Scientist: The target is a metazoan cullin neddylation domain-containing protein: GVKIQTVAAKGESEPERKETRNKVDEDRRHEIEAALVRIMKARKRMPHNLLVSDVTLQLKSRFLPSPVFIKKRIEGLIEREYLARTPEDRKIYIYLA
The starting antibody Fv is: VH: DVQLQESGPSLVKPSQTLSLTCSVTGDSISFLAWSWIRKFPGNRLEYMGYVRRSGKTYYNPSLKSRISITRDTSKNQYYLDLNSVTTEDTATYYCANRPLDYWGQGTLVTVSA VL: DIVLTQSPATLSVTPGNSVSLSCRASQSVSGFLHWYQQKSHESPRLLIKFASILDSGIPSRFSGSGSGTDFTLSINSVETEDFGMYFCQQDYTRNPTFGGGTKLEIK

Predicted structure:
């Protein structure tokens, strides 16, 4: 059966567990974004699949980022204009500045 | 490689419009986003706004009713217009790309009667 | 609006010693926090982007760390050319903001 209390430590309430999960998620977002910027600053231009692979390789010793989460971080970097999609192929990104 | 230079008046009277030009060399302005920043006496920086590659603008809410950022890709220039200035708008005005790794030299604009 | 609070406002240091400058955001900016140096009579210069990535041409004695709300710029073995103003800047939101600055001065 499923145990409702299996992960609860005596000193952690539901708000404290949610705060901890939010901090871990935020740290992982930062690591993915930093890796993306580092790779793209060096490469200038990359296809999506190769960029995802390179980020995954850089981070695998700390956590395994999902491709969907990486794509969401790429879309955020495009929104902020650190990256752009090329006009000729939307699967290719370029580094801006 | 990319160079930015501000130009415009150094003295503006209260209630007038402050108009500045940023001339960009070394790259086309249509490939990047471009910003205006100002530094007040006392070393406080304010991000005034930017224009994206698409032409869409984002403005600091404190300036939204008074500010306009436009560009002319054929002249490789972008512009700041700040309406209805007061002495509180006295500052050094900088143009810069986004994400702020190329900056102009800055131009001091004094608002005084 | 996201307020960035820098501390201390002024930091006096003897060249050769190391320092840390703090930037605290009023809400999370994830890793979208950048550091700039401005010396007297110069334009600002980008030092660190995305909290921890050193910009090209910046000496390795500069480093950055942090995420979310708490960020640190460290200068290992301060040199005389390092004195001046230091600003943090977030661009997590569509309304980017600067911190109030830290003045690094000779002790």

Colleague: Every structure and outcome here is a prediction, and none rests on measured binding.

Scientist: Numbering each chain sequentially, what do light S28A and S30G do in CDR-L1?

Colleague: The design is inferior by the score, so the start remains the incumbent. Light S28 hydrogen-bonds to target E26, while light S30 skims the same helix. Both hydroxyls disappear, but the variant has no reliable pose to show which matters.

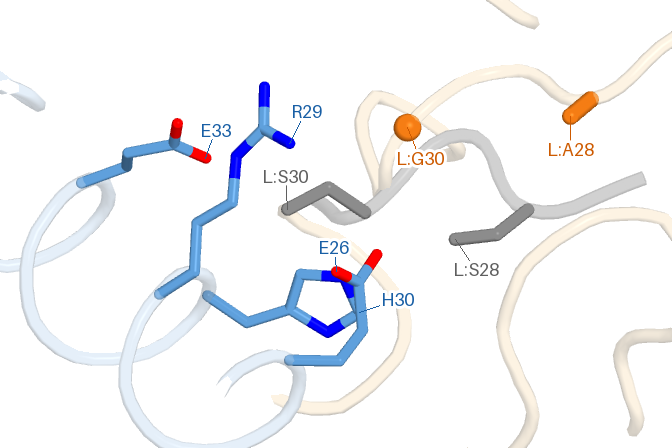
Light S28A and S30G near target E26, R29, H30 and E33, with old side chains gray, new ones orange and target residues blue. Only one of the repeated predictions is pictured each time, with dashes for its possible hydrogen bonds; the description keeps to bonds found in a majority of the models.

Scientist: What about heavy R52V with light Y92D?

Colleague: These mutations are expected to hurt, and are dropped. Heavy R52, in CDR-H2, forms salt bridges with target E79 and E81, which valine cannot do. Light Y92 bonds through its backbone to target R80. The new placement is uncertain, so lost charge pairing is only a plausible cause.

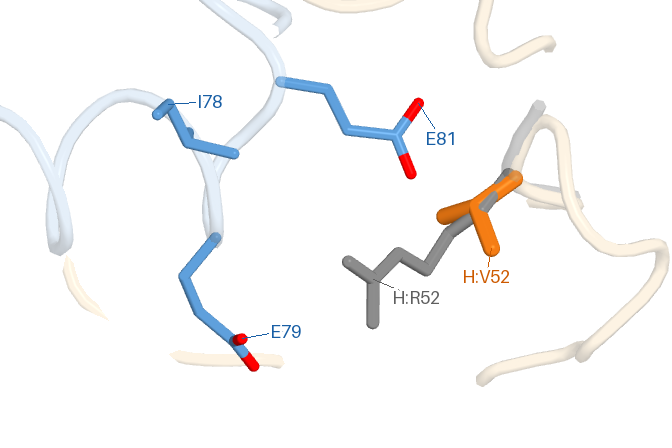
Heavy R52V, overlaid on the earlier pose, near target I78, E79 and E81.

Scientist: And heavy R53Y alone?

Colleague: It underperforms the incumbent in silico. This CDR-H2 arginine rests against target L96. Tyrosine could in principle cover a leucine too, but no dependable pose emerges, and the contacts leave the setback unexplained.

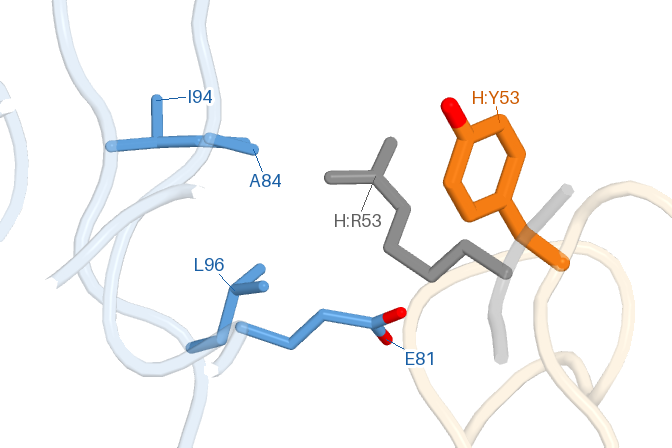
Heavy R53Y, overlaid on the earlier pose, near target E81, A84, I94 and L96.

Scientist: How does heavy R98Y fare in CDR-H3?

Colleague: It is a far better predicted binder and becomes the incumbent. The arginine's hydrogen bond to the backbone of target R80 gives way to tyrosine lying against target E81. Heavy Y102 gains a bond to the backbone of target A97, while light F50 trades target Y82 for E33 and light I53 leaves A34. The benefit may come from this wider resettling.

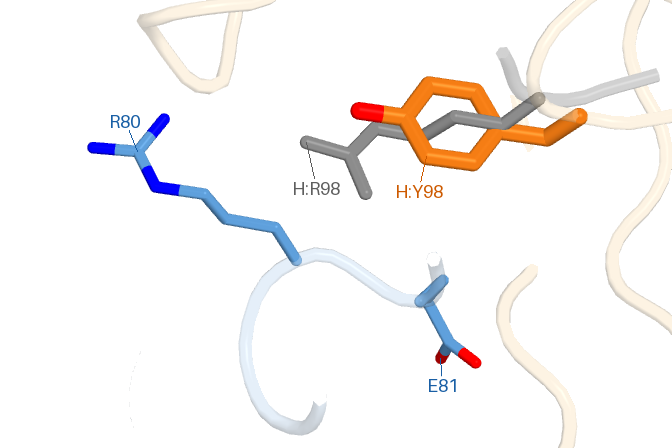
Heavy R98Y beside target R80 and E81.

Scientist: Suppose we combine heavy F31I, heavy R52E and light S30R.

Colleague: That design is far inferior by the score and is discarded. Heavy F31 and light S30 only graze the target, whereas heavy R52 pairs with target E79 and E81. Glutamate there would probably repel both, though there is no trustworthy pose to confirm it.

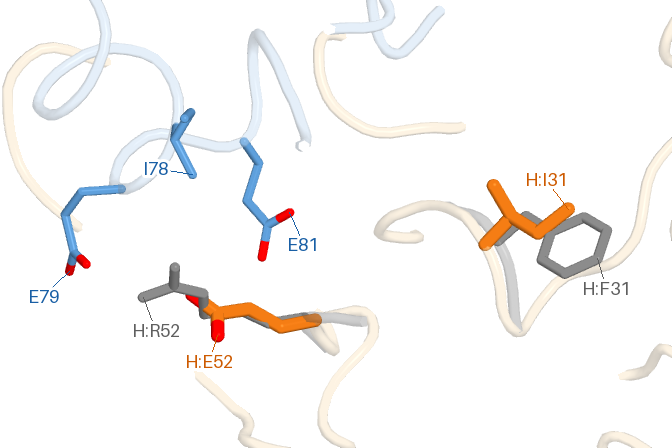
Heavy R52E and F31I, overlaid on the earlier pose, with target I78, E79 and E81.

Scientist: What happens with heavy L32Y and light I53E?

Colleague: The pair is expected to hurt badly, so the incumbent stays. Heavy L32, in CDR-H1, meets target L96, and light I53, in CDR-L2, leans on target V37 and R38. Extra bulk or a charge beside valine could spoil these contacts, but the variant cannot be placed reliably.

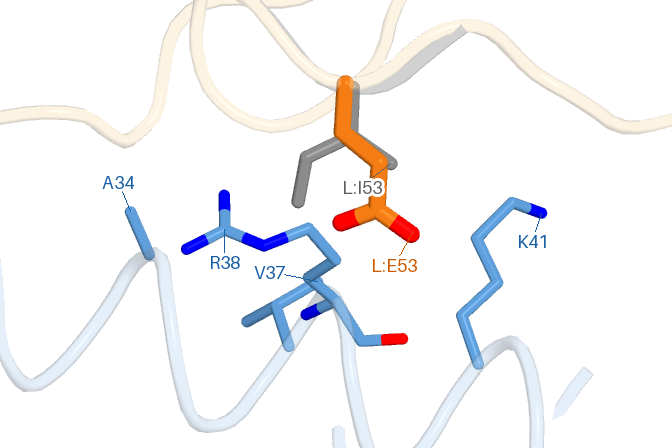
Light I53E, overlaid on the earlier pose, near target A34, V37, R38 and K41.

Scientist: How about heavy R53Y together with light D55E?

Colleague: This is a much poorer predicted binder, and neither is kept. In the incumbent, heavy R53 touches target E81 and L96, and light D55 forms a salt bridge with target K41. Glutamate keeps the charge but lengthens the reach. Without a credible pose, the cause stays open.

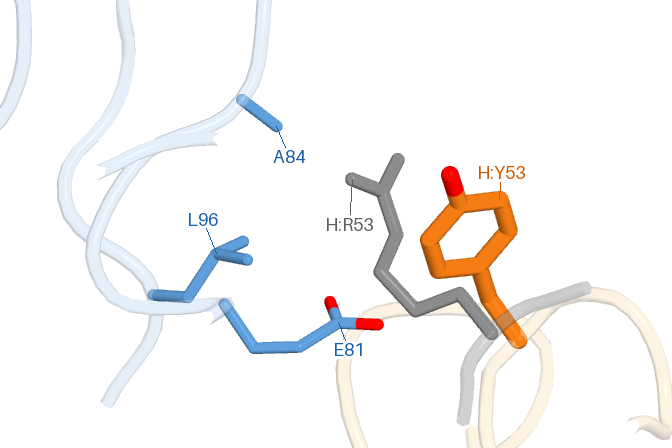
Heavy R53Y, overlaid on the earlier pose, near target E81, A84 and L96.

Scientist: And isoleucines at two sites, heavy L32I and Y98I?

Colleague: They underperform by a wide margin in silico and are set aside. The original residues lie against target L96 and E81, respectively. Isoleucine branches close to the backbone, which might suit these loops poorly, though the variant's binding mode is unresolved.

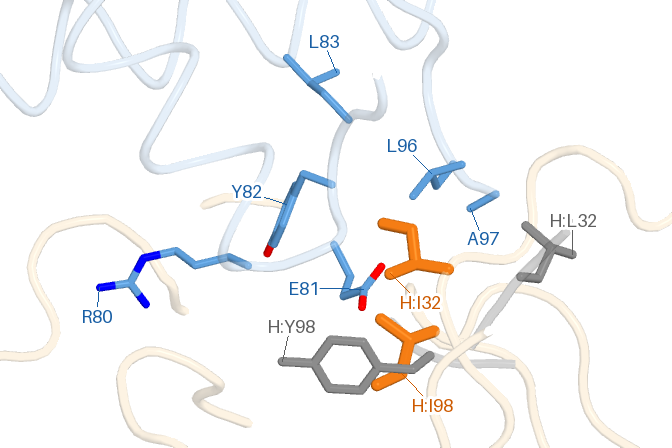
Heavy L32I and Y98I, overlaid on the earlier pose, with target R80, E81, Y82, L83, L96 and A97.

Scientist: What do heavy F31R, A33H and P99G do together?

Colleague: The design is superior by the score and takes over as incumbent. Heavy A33 simply touches target E81; histidine also bonds to that residue's backbone and forms a backbone-to-backbone hydrogen bond with target L96. Heavy G99 bonds likewise with target A97, which proline hardly approaches, and glycine offers the amide hydrogen that proline lacks. Heavy R31 sits against target K44 despite their like charges.

Elsewhere, heavy R52 loses target E79, light Y92 adds a bond to target R80, and light R94 pairs with target E81. Backbone pairing is a plausible benefit, but no single mutation can claim it.

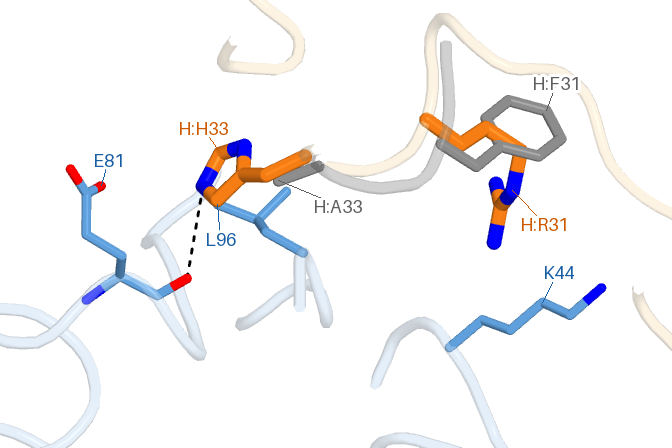
Heavy A33H and F31R with target K44, E81 and L96, the old binder overlaid on the new pose.

Scientist: What about heavy R53Y here, with light R94K?

Colleague: This combination is expected to help, and becomes the incumbent. Tyrosine covers target I94 as well as L96, a nonpolar strand surface suited to a ring. Light K94, in CDR-L3, gives up arginine's salt bridge to target E81 and finds no lasting partner. Since heavy R53Y hurts alone in the starting design, its value probably depends on the surrounding mutations.

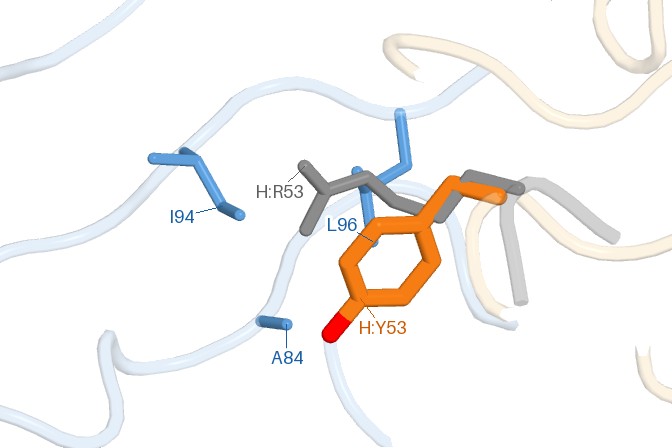
Heavy R53Y beside target A84, I94 and L96.

Scientist: And heavy L32S with heavy Y50W?

Colleague: The design is about level by the score, so the incumbent stands. Serine gives up leucine's contact with target Y95 and only brushes L96. Tryptophan still lies against target E81, without tyrosine's hydrogen bond. Heavy Y53 also loses target I94. The contacts don't explain why these losses cost so little.

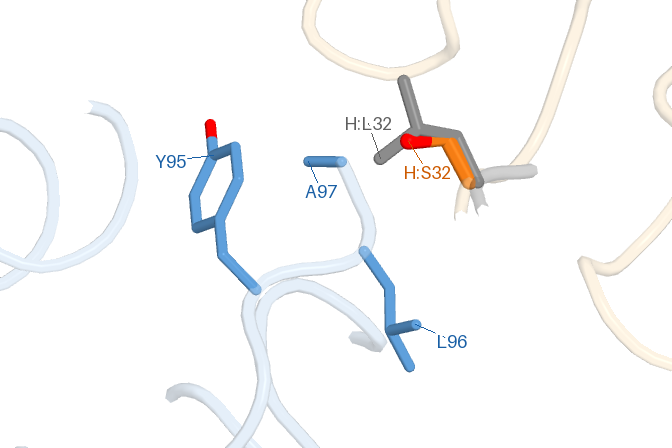
Heavy L32S near target Y95, L96 and A97.

Scientist: How do heavy Y98F and G99T compare?

Colleague: They give a far poorer predicted binder and are rejected. In the incumbent, heavy Y98 bonds to the backbone of target R80 and contacts E81, Y82 and A97; phenylalanine retains only E81. Both positions lose their backbone bonds with target A97, perhaps because threonine restricts the loop. New bonds from light S30 to target H30 and E33 apparently cannot compensate.

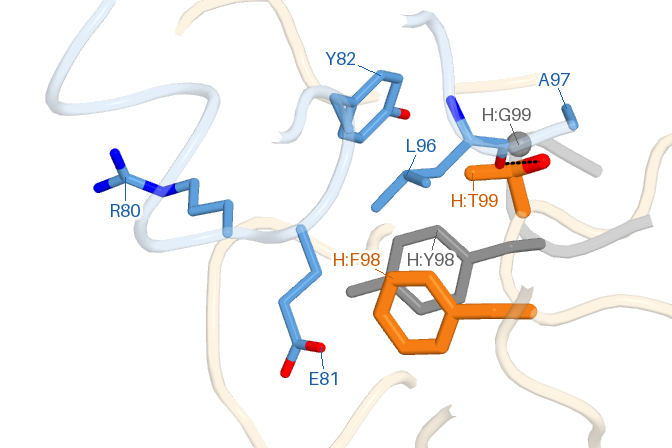
Heavy Y98F and G99T with target R80, E81, Y82, L96 and A97.

Scientist: What follows from heavy D101N and light D91E?

Colleague: The design strongly underperforms in silico, leaving the incumbent in place. Heavy D101, in CDR-H3, normally forms a salt bridge with target K41, and light D91, in CDR-L3, hydrogen-bonds to target Y82. The variant docks differently, with the asparagine against target E88 and the glutamate paired with target R45. These modest chemical changes seem to release the original anchors.

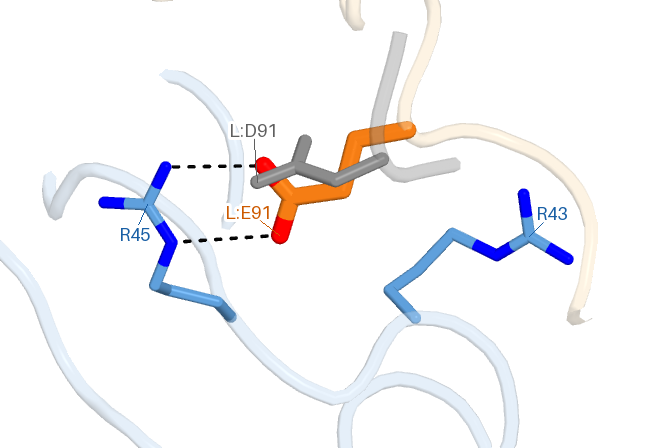
Light D91E near target R43 and R45, the old binder overlaid on the new pose.

Scientist: What about heavy R52Q, heavy D101L and light Y92N?

Colleague: Together they are expected to hurt greatly, and none is retained. Glutamine reduces the salt bridge with target E81 to a hydrogen bond, and leucine touches target K41 without pairing its charge. Asparagine keeps the backbone bond to target R80 but loses the ring's contact. Lost charge complementarity is a likely contributor.

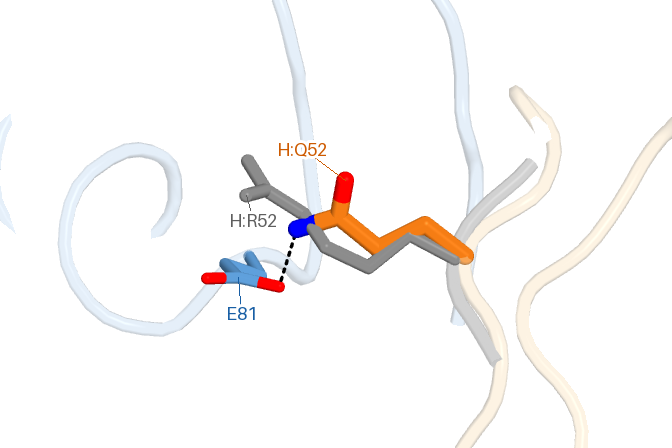
Heavy R52Q beside target E81.

Scientist: And heavy G99T with light F50L?

Colleague: By the score it is far inferior, so the incumbent holds. Light F50, in CDR-L2, spans target E33, A34, V37, L77 and Y82, while leucine reaches only V37. Threonine touches target Y82 and A97, but the backbone bond to A97 again disappears. Either loss could matter.

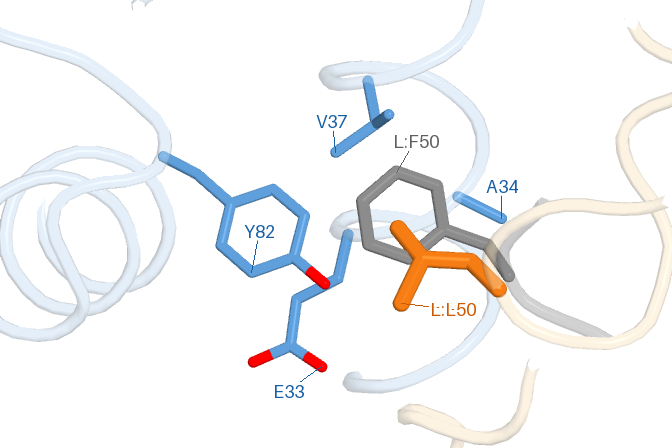
Light F50L with target E33, A34, V37 and Y82, the old binder overlaid on the new pose.

Scientist: How do heavy Y98K and light P96G fare?

Colleague: They outperform the incumbent in silico and are adopted. Lysine keeps the backbone bond with target A97 but sheds tyrosine's bond to R80 and its contacts with E81 and Y82. Light position 96, in CDR-L3, makes no persistent target contact before or after. The contacts don't explain the gain, although glycine might let that loop relax.

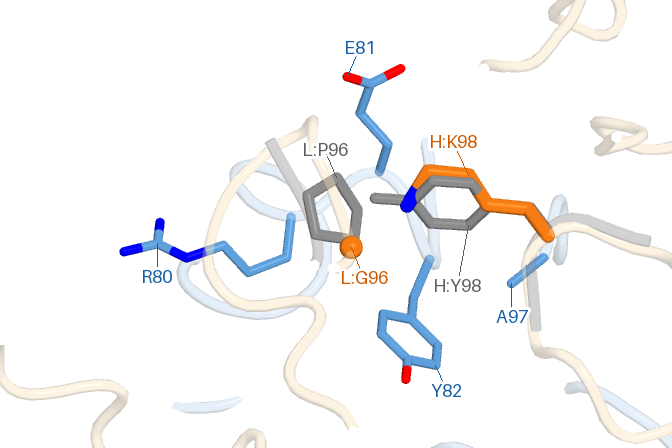
Heavy Y98K and light P96G with target R80, E81, Y82 and A97.

Scientist: Which design is best overall?

Colleague: That one, a far better predicted binder than the start, with a confidently modelled interface. It carries heavy F31R, A33H, R53Y, R98K and P99G, plus light R94K and P96G: VH: DVQLQESGPSLVKPSQTLSLTCSVTGDSISRLHWSWIRKFPGNRLEYMGYVRYSGKTYYNPSLKSRISITRDTSKNQYYLDLNSVTTEDTATYYCANKGLDYWGQGTLVTVSA VL: DIVLTQSPATLSVTPGNSVSLSCRASQSVSGFLHWYQQKSHESPRLLIKFASILDSGIPSRFSGSGSGTDFTLSINSVETEDFGMYFCQQDYTKNGTFGGGTKLEIK

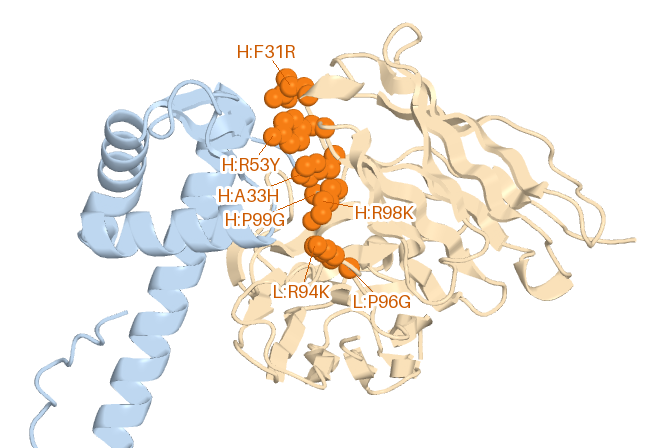
The final complex, target pale blue and binder pale orange, with side chains that differ from the start as orange spheres.

Scientist: So what does this target want from a binder?

Colleague: The predictions favor backbone pairing with target L96 and A97, supplied by heavy H33, K98 and G99. Glycine suits heavy 99, while heavy 98 can hold that bond as tyrosine or lysine. They also favor complementary charges, with heavy R52 at target E81 and heavy D101 at target K41.

On the light chain, the preferred designs keep a broad ring at F50 over target V37, L77 and Y82, nonpolar I53 against the helix bearing target A34, D91 bonding to target Y82, and Y92 against target R80. Heavy Y53 can cover target I94 and L96, but appears useful only in context.

The predictions argue against removing or reversing those charges, threonine at heavy 99, and shrinking light F50, though each of these comes bundled with other mutations, so its individual cost is inferred.